# Design review: a minibinder against an AraC effector-binding domain

## The starting design and how it sat

The target was an AraC effector-binding domain-containing protein from Bacillaceae, possibly represented here by a single domain. The binder was a 79-residue helical miniprotein.

Target sequence: MEKVDPITISGVTEIRKKKLVGFRVVCEDMAGYGQVIPKASMVLDRRKGEIKNLVEPVKLIGAFKAAETCEEDDGYWVCYEVESFEDIPDGMASLTVPEETYAVLHFRGHASEIYSVYEHLHQWIEENGYNRSPEKWTLEIYSKWTETEDRLDLCDPIH

Starting design: MTIIERLQEAIRYAGEGDPERLREAVEAIYADLLRRGVPFVVLHPPRSLKKRVAEGKITLERAREILEEKLRFFQAHEQ

Predicted complex (target, then binder):
């Protein structure tokens, strides 16, 4: 059986300000998120050609705040990054994520395996003398996402 | 207390018609999950639920259903 490390902690990095265009998803339960987030991602991909000024290579970016926040920020944002906002397509919204310091973990594997990965990243953060900033944006930056395998950076804001 | 025990307690309060204790139990669940650092889809429903219970914007039966879904999730993942 081939040994492939599904988790690699990249360490601490600064991530520049990101301008995001996509959909804000809010559901009342896990089943709802499990249905709506993939659908929103599919719609975003199909409507990608409507989005001006996309940053290349195009990557799916999830964004959320772990701590309670205002209504307009609440939810899971499913987006692509743009260089500038221009003619936001009907039904899509924009979000600006400020430049921030992140602890970054690279994950590769099936989406069902991601549940314990945040606990691992959080443990690393504490062991290395950092604190989480749950009131700031958490980012999930995908380099690959398919029905069988995801590759993404889990970016937890820290100080 | 374990997250499973917290969920079982919250489900009991919903079944007993005790919204004040339900809200407190759900707050404890959310705080535990926030501290652990779990995926958004695991974290957010309890965060939303505590607010809706506090505001009287959800039936106790619906709250119980949401909590039971969460319990099944953790029973499957924390065997």
């Amino acid at each position: 059986m081939e040994k492939v490390d599904p988790i690699t902690i990249s360490g601490v990095t600064e991530i520049r300000k990101k301008k995001l265009v996509g959909f804000r998803v809010v559901c009342e339960d896990m089943a709802g998120y499990g249905q709506v987030i993939p659908k929103a991602s599919m719609v975003l991909d199909r409507r990608k050609g409507e989005i001006k000024n996309l940053v290349e290579p195009v990557k799916l970016i999830g964004a959320f705040k772990a701590a309670e926040t205002c209504e307009e920020d609440d939810g899971y944002w499913v987006c692509y990054e743009v260089e500038s906002f221009e003619d936001i397509p009907d039904g899509m919204a924009s979000l600006t994520v400020p430049e921030e310091t992140y602890a970054v973990l690279h994950f590769r594997g099936h989406a069902s395996e991601i549940y314990s990965v945040y606990e691992h990243l959080h443990q690393w953060i504490e062991e290395n003398g950092y604190n989480r900033s749950p009131e700031k944006w958490t980012l999930e930056i995908y380099s690959k996402w398919t029905e069988t395998e995801d590759r993404l950076d889990l970016c937890d804001p820290i100080h | 207390m374990t997250i499973i025990e917290r969920l079982q307690e919250a489900i009991r309060y919903a079944g007993e018609g005790d919204p004040e204790r339900l809200r407190e139990a759900v707050e404890a669940i959310y705080a535990d999950l926030l501290r652990r650092g779990v995926p958004f889809v695991v974290l957010h429903p309890p965060r939303s639920l505590k607010k809706r219970v506090a505001e009287g914007k959800i039936t106790l039966e619906r709250a119980r259903e949401i909590l039971e879904e969460k319990l099944r999730f953790f029973q499957a993942h924390e065997q």

All structures and effects described here came from comparing computed models, and none was measured.

The binder's helix 3 lay across the middle of the site. Its Phe40 rested against target Tyr33, Phe64, Gly75 and Tyr76, while its His44 and Arg47 engaged target Asp74. From helix 2, Tyr30 and Leu34 met the target loop spanning Ala66 to Glu68, and Pro39, between those helices, sat against the target helix carrying Tyr115. Binder helix 4 covered target Glu28 to Ala31, with its Phe73 bridging target Met30 and Tyr115.

Each round mutated the baseline, meaning the best design up to that point, and was compared with it. All mutations were in the binder.

## Helix 2 and the middle of helix 3

Round 1 combined Arg36Tyr and His44Arg, and predicted binding deteriorated sharply relative to the baseline. Binder Arg36 had only grazed target His122, whereas His44 had both hydrogen-bonded to and packed against target Tyr33 and Asp74. The variant could not be placed reliably on the target. Replacing a compact, well-connected ring with a long charged chain seemed the likelier cause, though this round could not separate the mutations.

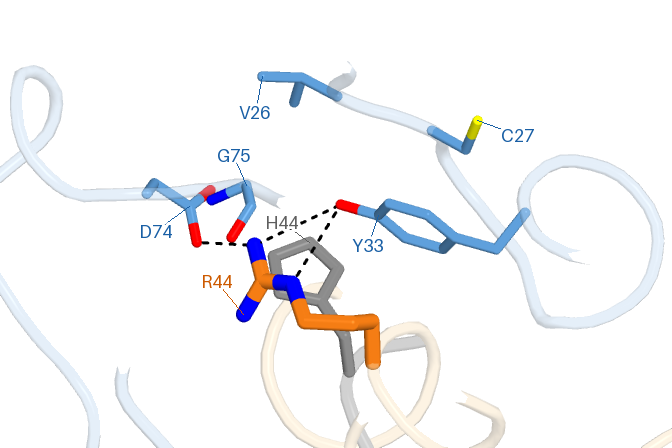
His44Arg, with the old side chain in gray, the new one in orange and target residues, including Tyr33 and Asp74, in blue. Dashes in these pictures mark polar contacts in a single prediction; only those that persist from model to model count as bonds in the text.

Round 2, Leu34Phe with Arg36Leu, showed a large loss in computed affinity. Binder Leu34 had rested on target Ala66, with its backbone hydrogen-bonded to target Arg132, while Arg36 had offered little contact. No dependable bound arrangement emerged, so neither new side chain could be assigned contacts or blame.

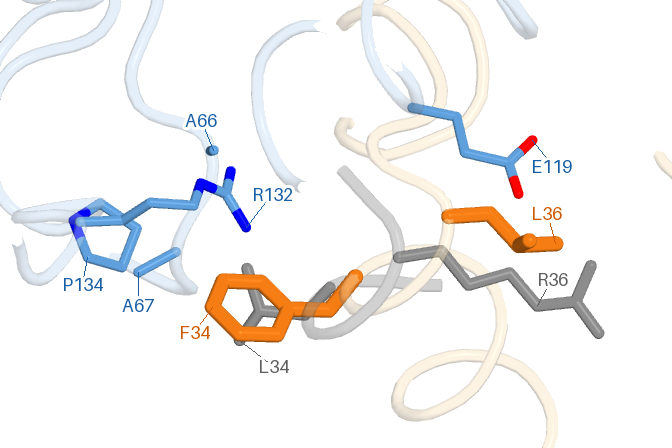
Leu34Phe and Arg36Leu, with target Ala66, Ala67, Glu119, Arg132 and Pro134.

Round 3 tested Leu34Phe alone, which on this prediction would make binding much weaker. The binding mode again became uncertain, so this mutation was damaging without any change at position 36. Phenylalanine is hydrophobic like leucine, but its broad, rigid ring probably did not fit the space beside target Ala66.

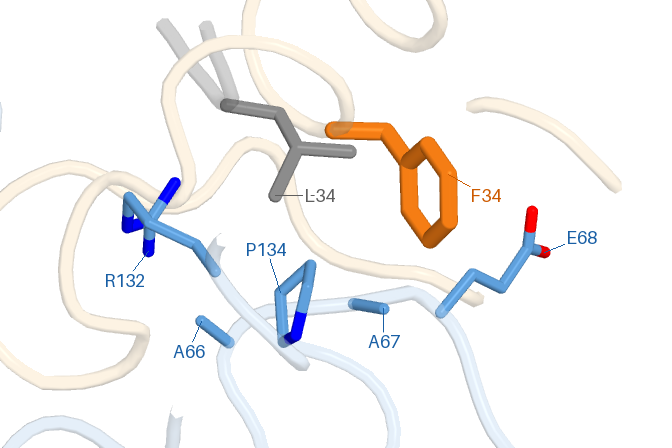
Leu34Phe beside target Ala66, Ala67 and Arg132.

In round 4, the Pro45Phe and Arg62Ala variant, the modelled interaction was greatly weakened. Binder Pro45 had fitted against target Glu28, Asp29 and Tyr33, but phenylalanine merely brushed target Met30. Binder Arg62 had formed salt bridges with target Glu28 and Asp29, and alanine kept no lasting contact. Binder His44 also lost its hold on target Asp74, and binder Arg52 its salt bridge to target Glu28. Either poorer shape matching or the loss of a positive charge beside an acidic loop could have been responsible.

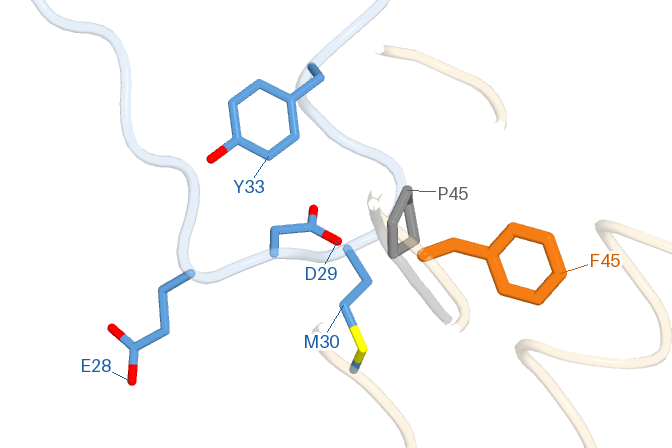
Pro45Phe among target Glu28, Asp29, Met30 and Tyr33.

His44Phe and His77Asn, applied in round 5, yielded a far looser predicted binder. The complex was too uncertain to supply new contacts. Binder His77 had been only marginally in touch with target Tyr115, which made position 44 the stronger suspect: phenylalanine keeps a ring but lacks the nitrogens that hydrogen-bonded to target Tyr33 and Asp74. The pairing left that explanation unproven.

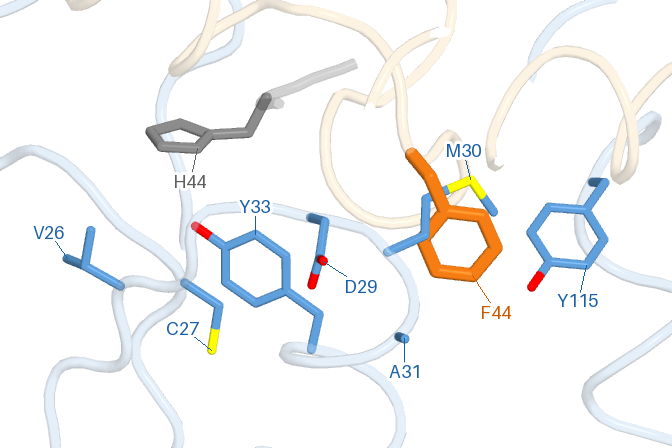
His44Phe, overlaid on the earlier design's pose, with target residues including Val26, Cys27 and Tyr33.

## Around the acidic loops and behind the interface

Round 6 introduced Arg52Asn, and predicted binding persisted essentially unchanged. The short, neutral asparagine gave up arginine's salt bridge to target Glu28, and binder Tyr30 stopped packing against target Glu68. That salt bridge appeared dispensable, perhaps because binder Arg62 also paired with the same glutamate. The mutation was not carried forward.

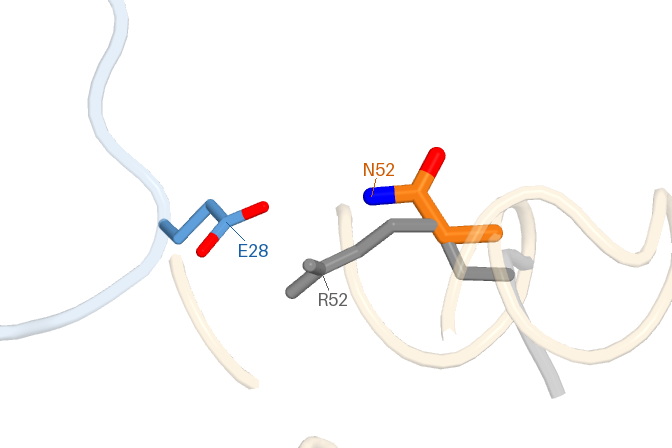
Arg52Asn and target Glu28.

Tyr30Arg, assessed in round 7, gave a large loss in expected affinity. The binder's tyrosine had hydrogen-bonded to the backbone of target Ala66 and Glu68 and lain against Glu68. With arginine, the binder found no convincing position. A positive charge might look attractive beside a glutamate, but this site seemed to need a hydroxyl held in place by a rigid ring.

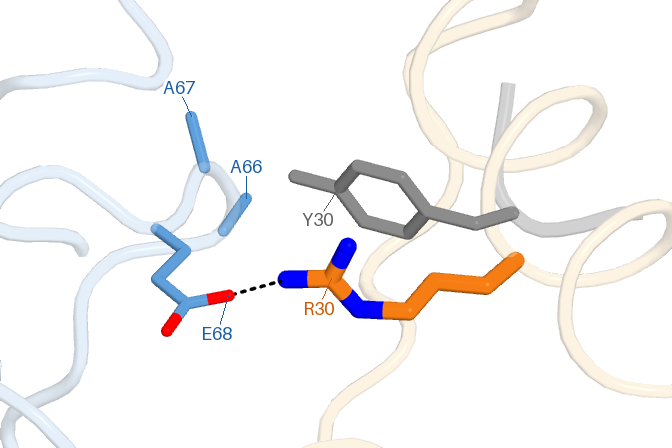
Tyr30Arg alongside target Ala66, Ala67 and Glu68.

Round 8 made Lys57Glu, which the prediction indicated would leave binding much weaker. Neither residue at this binder loop position touched the target consistently, and the only contact change was new packing of binder His77 on target Tyr115. The contacts did not explain the result. Reversing the charge may have unsettled the binder's loop or reduced its attraction to an acidic site.

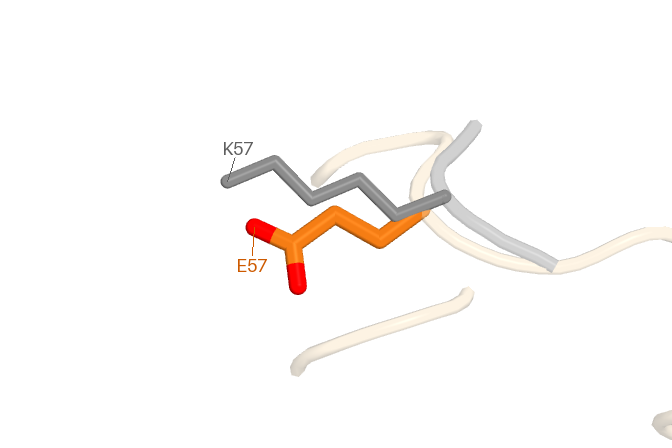
Lys57Glu, with no target residue near enough to be drawn.

## Helix 3 and the loop leading into it

In the Leu43Trp variant of round 9, the computed interaction was severely weakened. Binder Leu43 had packed against target Ala66, and the tryptophan version had no trustworthy placement. This echoed Leu34Phe: both leucines met the same small alanine, suggesting a close fit with little room for an aromatic ring.

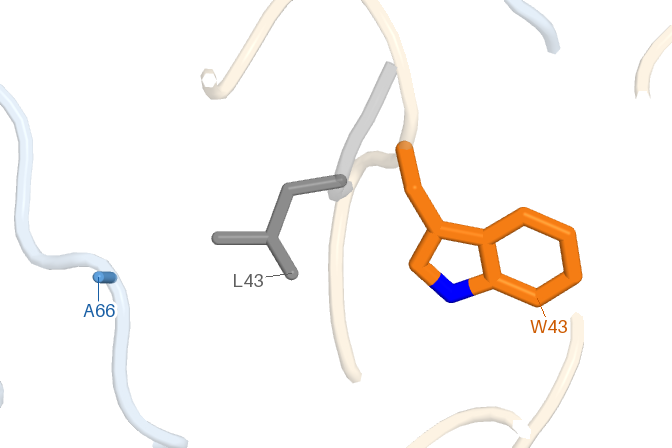
Leu43Trp next to target Ala66.

Gly37Trp, in round 10, yielded a looser binder in the prediction. The glycine had lightly touched target Tyr118 and Arg132. Tryptophan instead lay against target His122, while binder Pro45 lost contact with target Glu28. The added surface brought no net benefit, possibly because this loop relied on glycine's small size or backbone freedom.

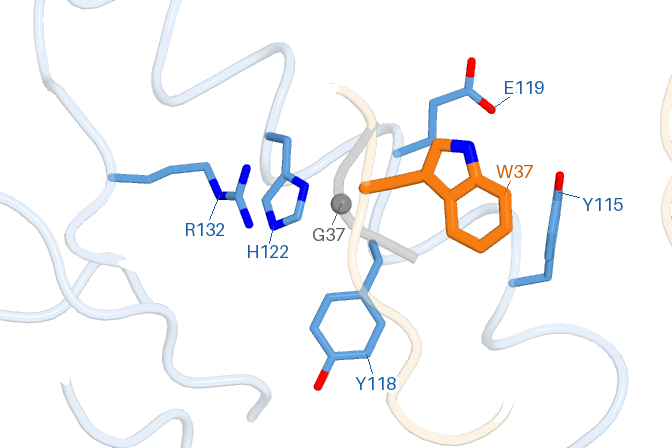
Gly37Trp with target residues including Tyr118, His122 and Arg132.

Round 11 paired Val38Glu with Arg47Glu, and modelled binding deteriorated greatly. Binder Val38 had made no regular contact. Binder Arg47 had hydrogen-bonded to the backbone of target Lys65, Ala66 and Ala67, packed against Glu68 and formed a salt bridge with Asp74. The variant gave no credible complex. Glutamate at 47 could not donate those hydrogen bonds and would be expected to repel the target's acids, although Val38Glu may also have contributed.

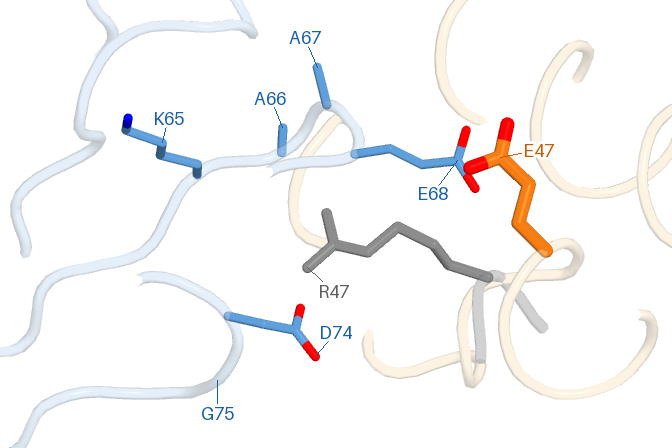
Arg47Glu, superimposed on the earlier design's pose, with target Lys65 to Glu68, Asp74 and Gly75.

Round 12 took His44Arg by itself and showed a large loss in predicted affinity. Arginine formed a salt bridge with target Asp74 and a hydrogen bond to the backbone of target Lys65, but abandoned histidine's contacts with target Tyr33. Binder Pro45 also came away from target Glu28 and Tyr33, and binder Tyr30 lost its packing on target Glu68. Complementary charge apparently could not replace histidine's fit between Tyr33 and Asp74. This mutation alone was enough for a loss of the kind seen in round 1.

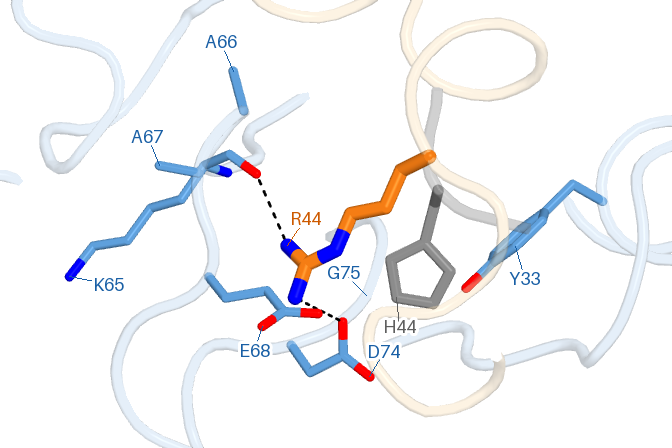
His44Arg with target residues including Tyr33, Lys65 and Asp74.

Round 13 brought Arg47Lys and His77Arg, which together were predicted to make binding stronger. Binder Lys47 kept the salt bridge to target Asp74 and the hydrogen bonds to the backbone of target Lys65 and Ala67, while dropping the Ala66 bond and Glu68 packing. Binder Arg77 settled against target Tyr115, which histidine had scarcely reached, and binder Pro45 lost contact with target Glu28.

Lysine seemed to preserve the essential chemistry at 47, while arginine's length may have helped at 77. Neither mutation was tested alone, so the gain belonged to the pair, and both entered the baseline.

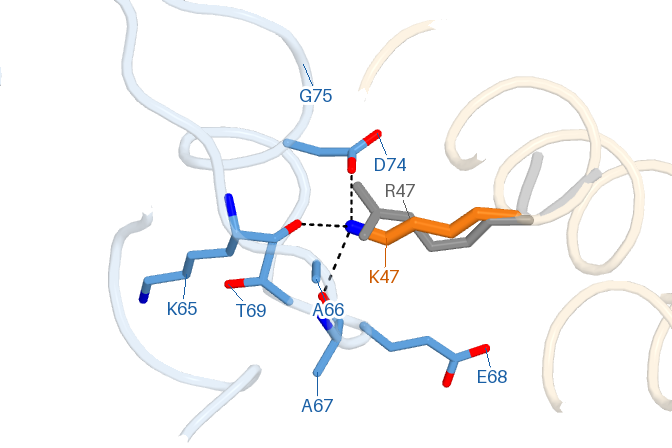
Arg47Lys with target Lys65 to Thr69, Asp74 and Gly75.

In round 14, with Pro39Met, the modelled interaction was drastically weakened. Binder Pro39 had nestled against target Ile114, Tyr115 and Tyr118, and with methionine the bound position could not be established. Proline probably served both as a compact hydrophobic contact and as a backbone restraint at the entrance to helix 3, a combination that flexible methionine could not supply.

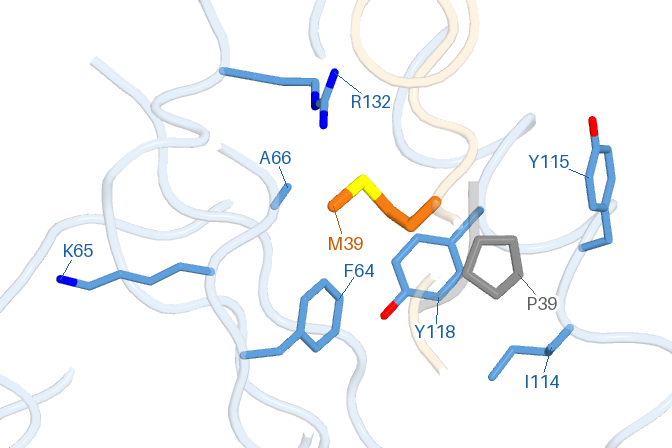
Pro39Met, laid over the earlier design's pose, with target residues including Ile114, Tyr115 and Tyr118.

## The connecting loops and flanking helices

Ile58Thr, applied in round 15, yielded a tighter predicted binder. Neither side chain at this loop position made sustained contact with the target. Elsewhere, binder Pro45 regained its packing on target Glu28, and binder Arg52 exchanged its salt bridge with that residue for packing. These shifts offered no clear explanation, though a smaller, more polar residue may have suited the loop and adjusted the adjoining helices. Thr58 joined Lys47 and Arg77 in the baseline.

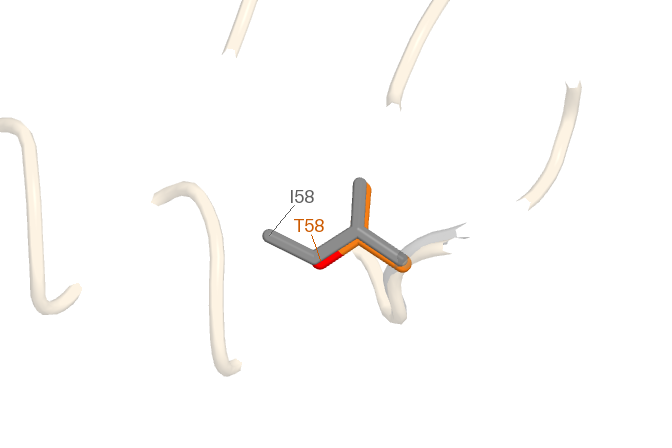
Ile58Thr, with no target residue within drawing range.

Round 16 combined Gly37Lys and Lys47His, and computed binding deteriorated steeply. In this baseline, the backbones of binder Arg36 and Gly37 hydrogen-bonded to target His122. Those bonds disappeared, and Lys37 packed against the histidine instead. Binder Lys47 had by now regained contact with target Glu68, and that was all His47 retained, losing the Asp74 salt bridge and the bonds to the Lys65 and Ala67 backbone. A short, mostly neutral histidine was plausibly a poor substitute, but replacing Gly37 had also been costly in round 10, so either mutation could have mattered.

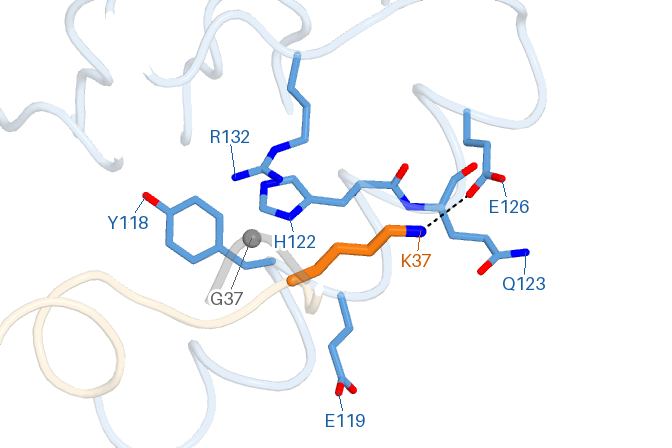
Gly37Lys near target residues including Tyr118, His122 and Glu126.

Asp32Val, evaluated in round 17, produced a large loss in modelled affinity. Neither residue had a stable contact with the target, yet binder Val38 and Phe74 lost the packing they had acquired on target Tyr115. The effect was presumably indirect. Valine removed a charge and put a beta-branched side chain into helix 2, which may have altered how the binder's helices sat together.

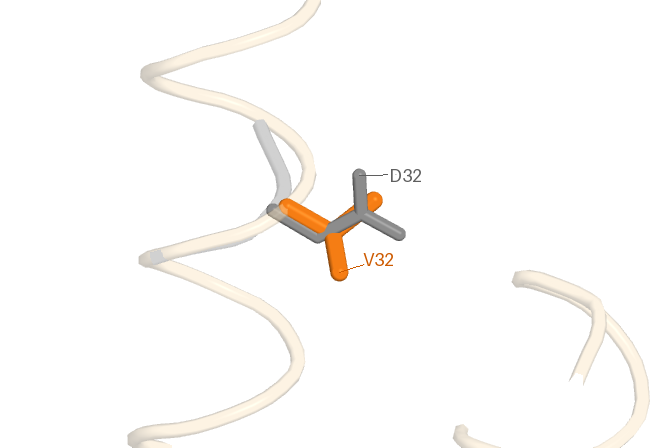
Asp32Val, with no target residue close enough to appear.

Round 18 tested Tyr30Phe, which according to the prediction would make binding far weaker. The ring still lay against target Glu68, but without the hydroxyl its hydrogen bonds to the backbone of target Ala66 and Glu68 were gone. Binder His44 also lost its hydrogen bonds to target Tyr33 and Asp74, along with its Asp74 packing. Taken with Tyr30Arg, this suggested that the precisely placed hydroxyl helped align the wider interface.

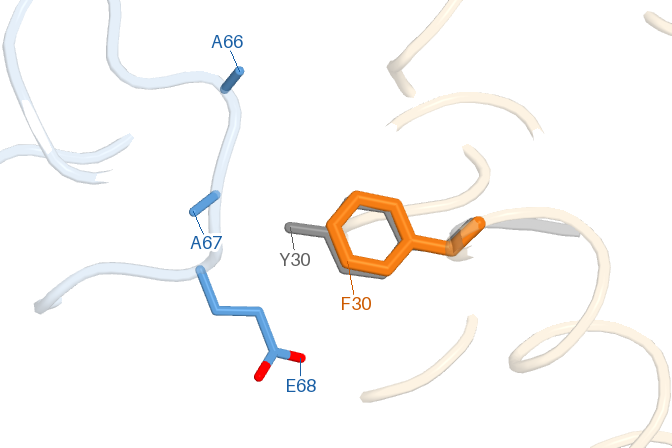
Tyr30Phe beside target Ala66, Ala67 and Glu68.

In the Lys70Leu variant of round 19, the predicted interaction was strengthened. Both side chains packed against target Met30, but leucine offered a wholly nonpolar surface that probably suited methionine better. Binder Leu34 gained contact with target Ala67, and binder Pro45 shifted from target Glu28 and Tyr33 onto Met30. Binder Glu69 stopped packing against target Asp29, although their like charges remained close. Leu70 was kept.

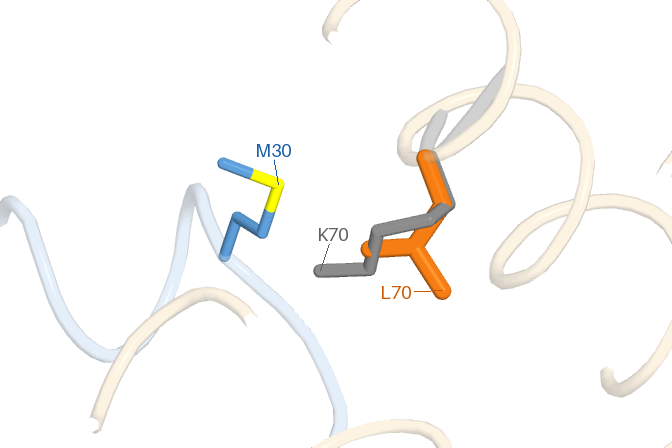
Lys70Leu and target Met30.

## The whole interface

The best design carried Arg47Lys, Ile58Thr, Lys70Leu and His77Arg. Its predicted binding was far better than that of the starting design, and its interface was modelled with confidence.

Final design: MTIIERLQEAIRYAGEGDPERLREAVEAIYADLLRRGVPFVVLHPPKSLKKRVAEGKTTLERAREILEELLRFFQAREQ

In this complex, binder Val38, Pro39, Val42, Phe73, Phe74 and Arg77 gathered around target Tyr115. Binder Arg77 also hydrogen-bonded to target Ser116 and formed a salt bridge with target Glu119.

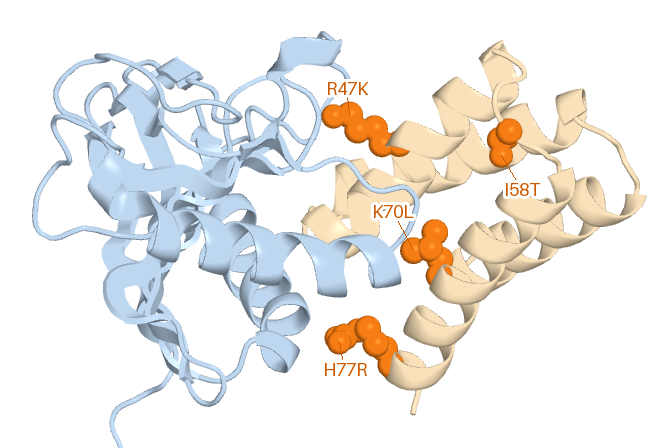
The whole final complex, with the target in pale blue, the binder in pale orange and the side chains that differ from the start as orange spheres.

## What this target wants from a binder

The predictions favored precise polar contacts with target Tyr33, Asp74 and the backbone from Lys65 to Glu68. On the binder, that meant tyrosine with its hydroxyl at 30, histidine at 44 and a long, positively charged side chain at 47. Both lysine and arginine served at 47, though that position was only ever changed alongside another.

Around these, the models favored close hydrophobic packing: binder Leu34 and Leu43 on target Ala66, binder Pro39 on the target's Tyr115 helix, and leucine over lysine at binder position 70 against target Met30. Glycine remained the preferred residue at binder position 37. Binder Phe40 kept its aromatic contacts but was never tested, and the support for binder Pro45, Arg62 and Arg77 came only from paired mutations. The salt bridge from binder Arg52 appeared optional.

The predictions argued against aromatic bulk at binder positions 34, 37 and 43, against a flexible replacement for Pro39, and against trading Tyr30 or His44 for arginine merely because a target acid lay nearby. They also cautioned against treating positions outside the interface as free to change: threonine was favored at 58, whereas glutamate at 57 and valine at 32 were strongly disfavored.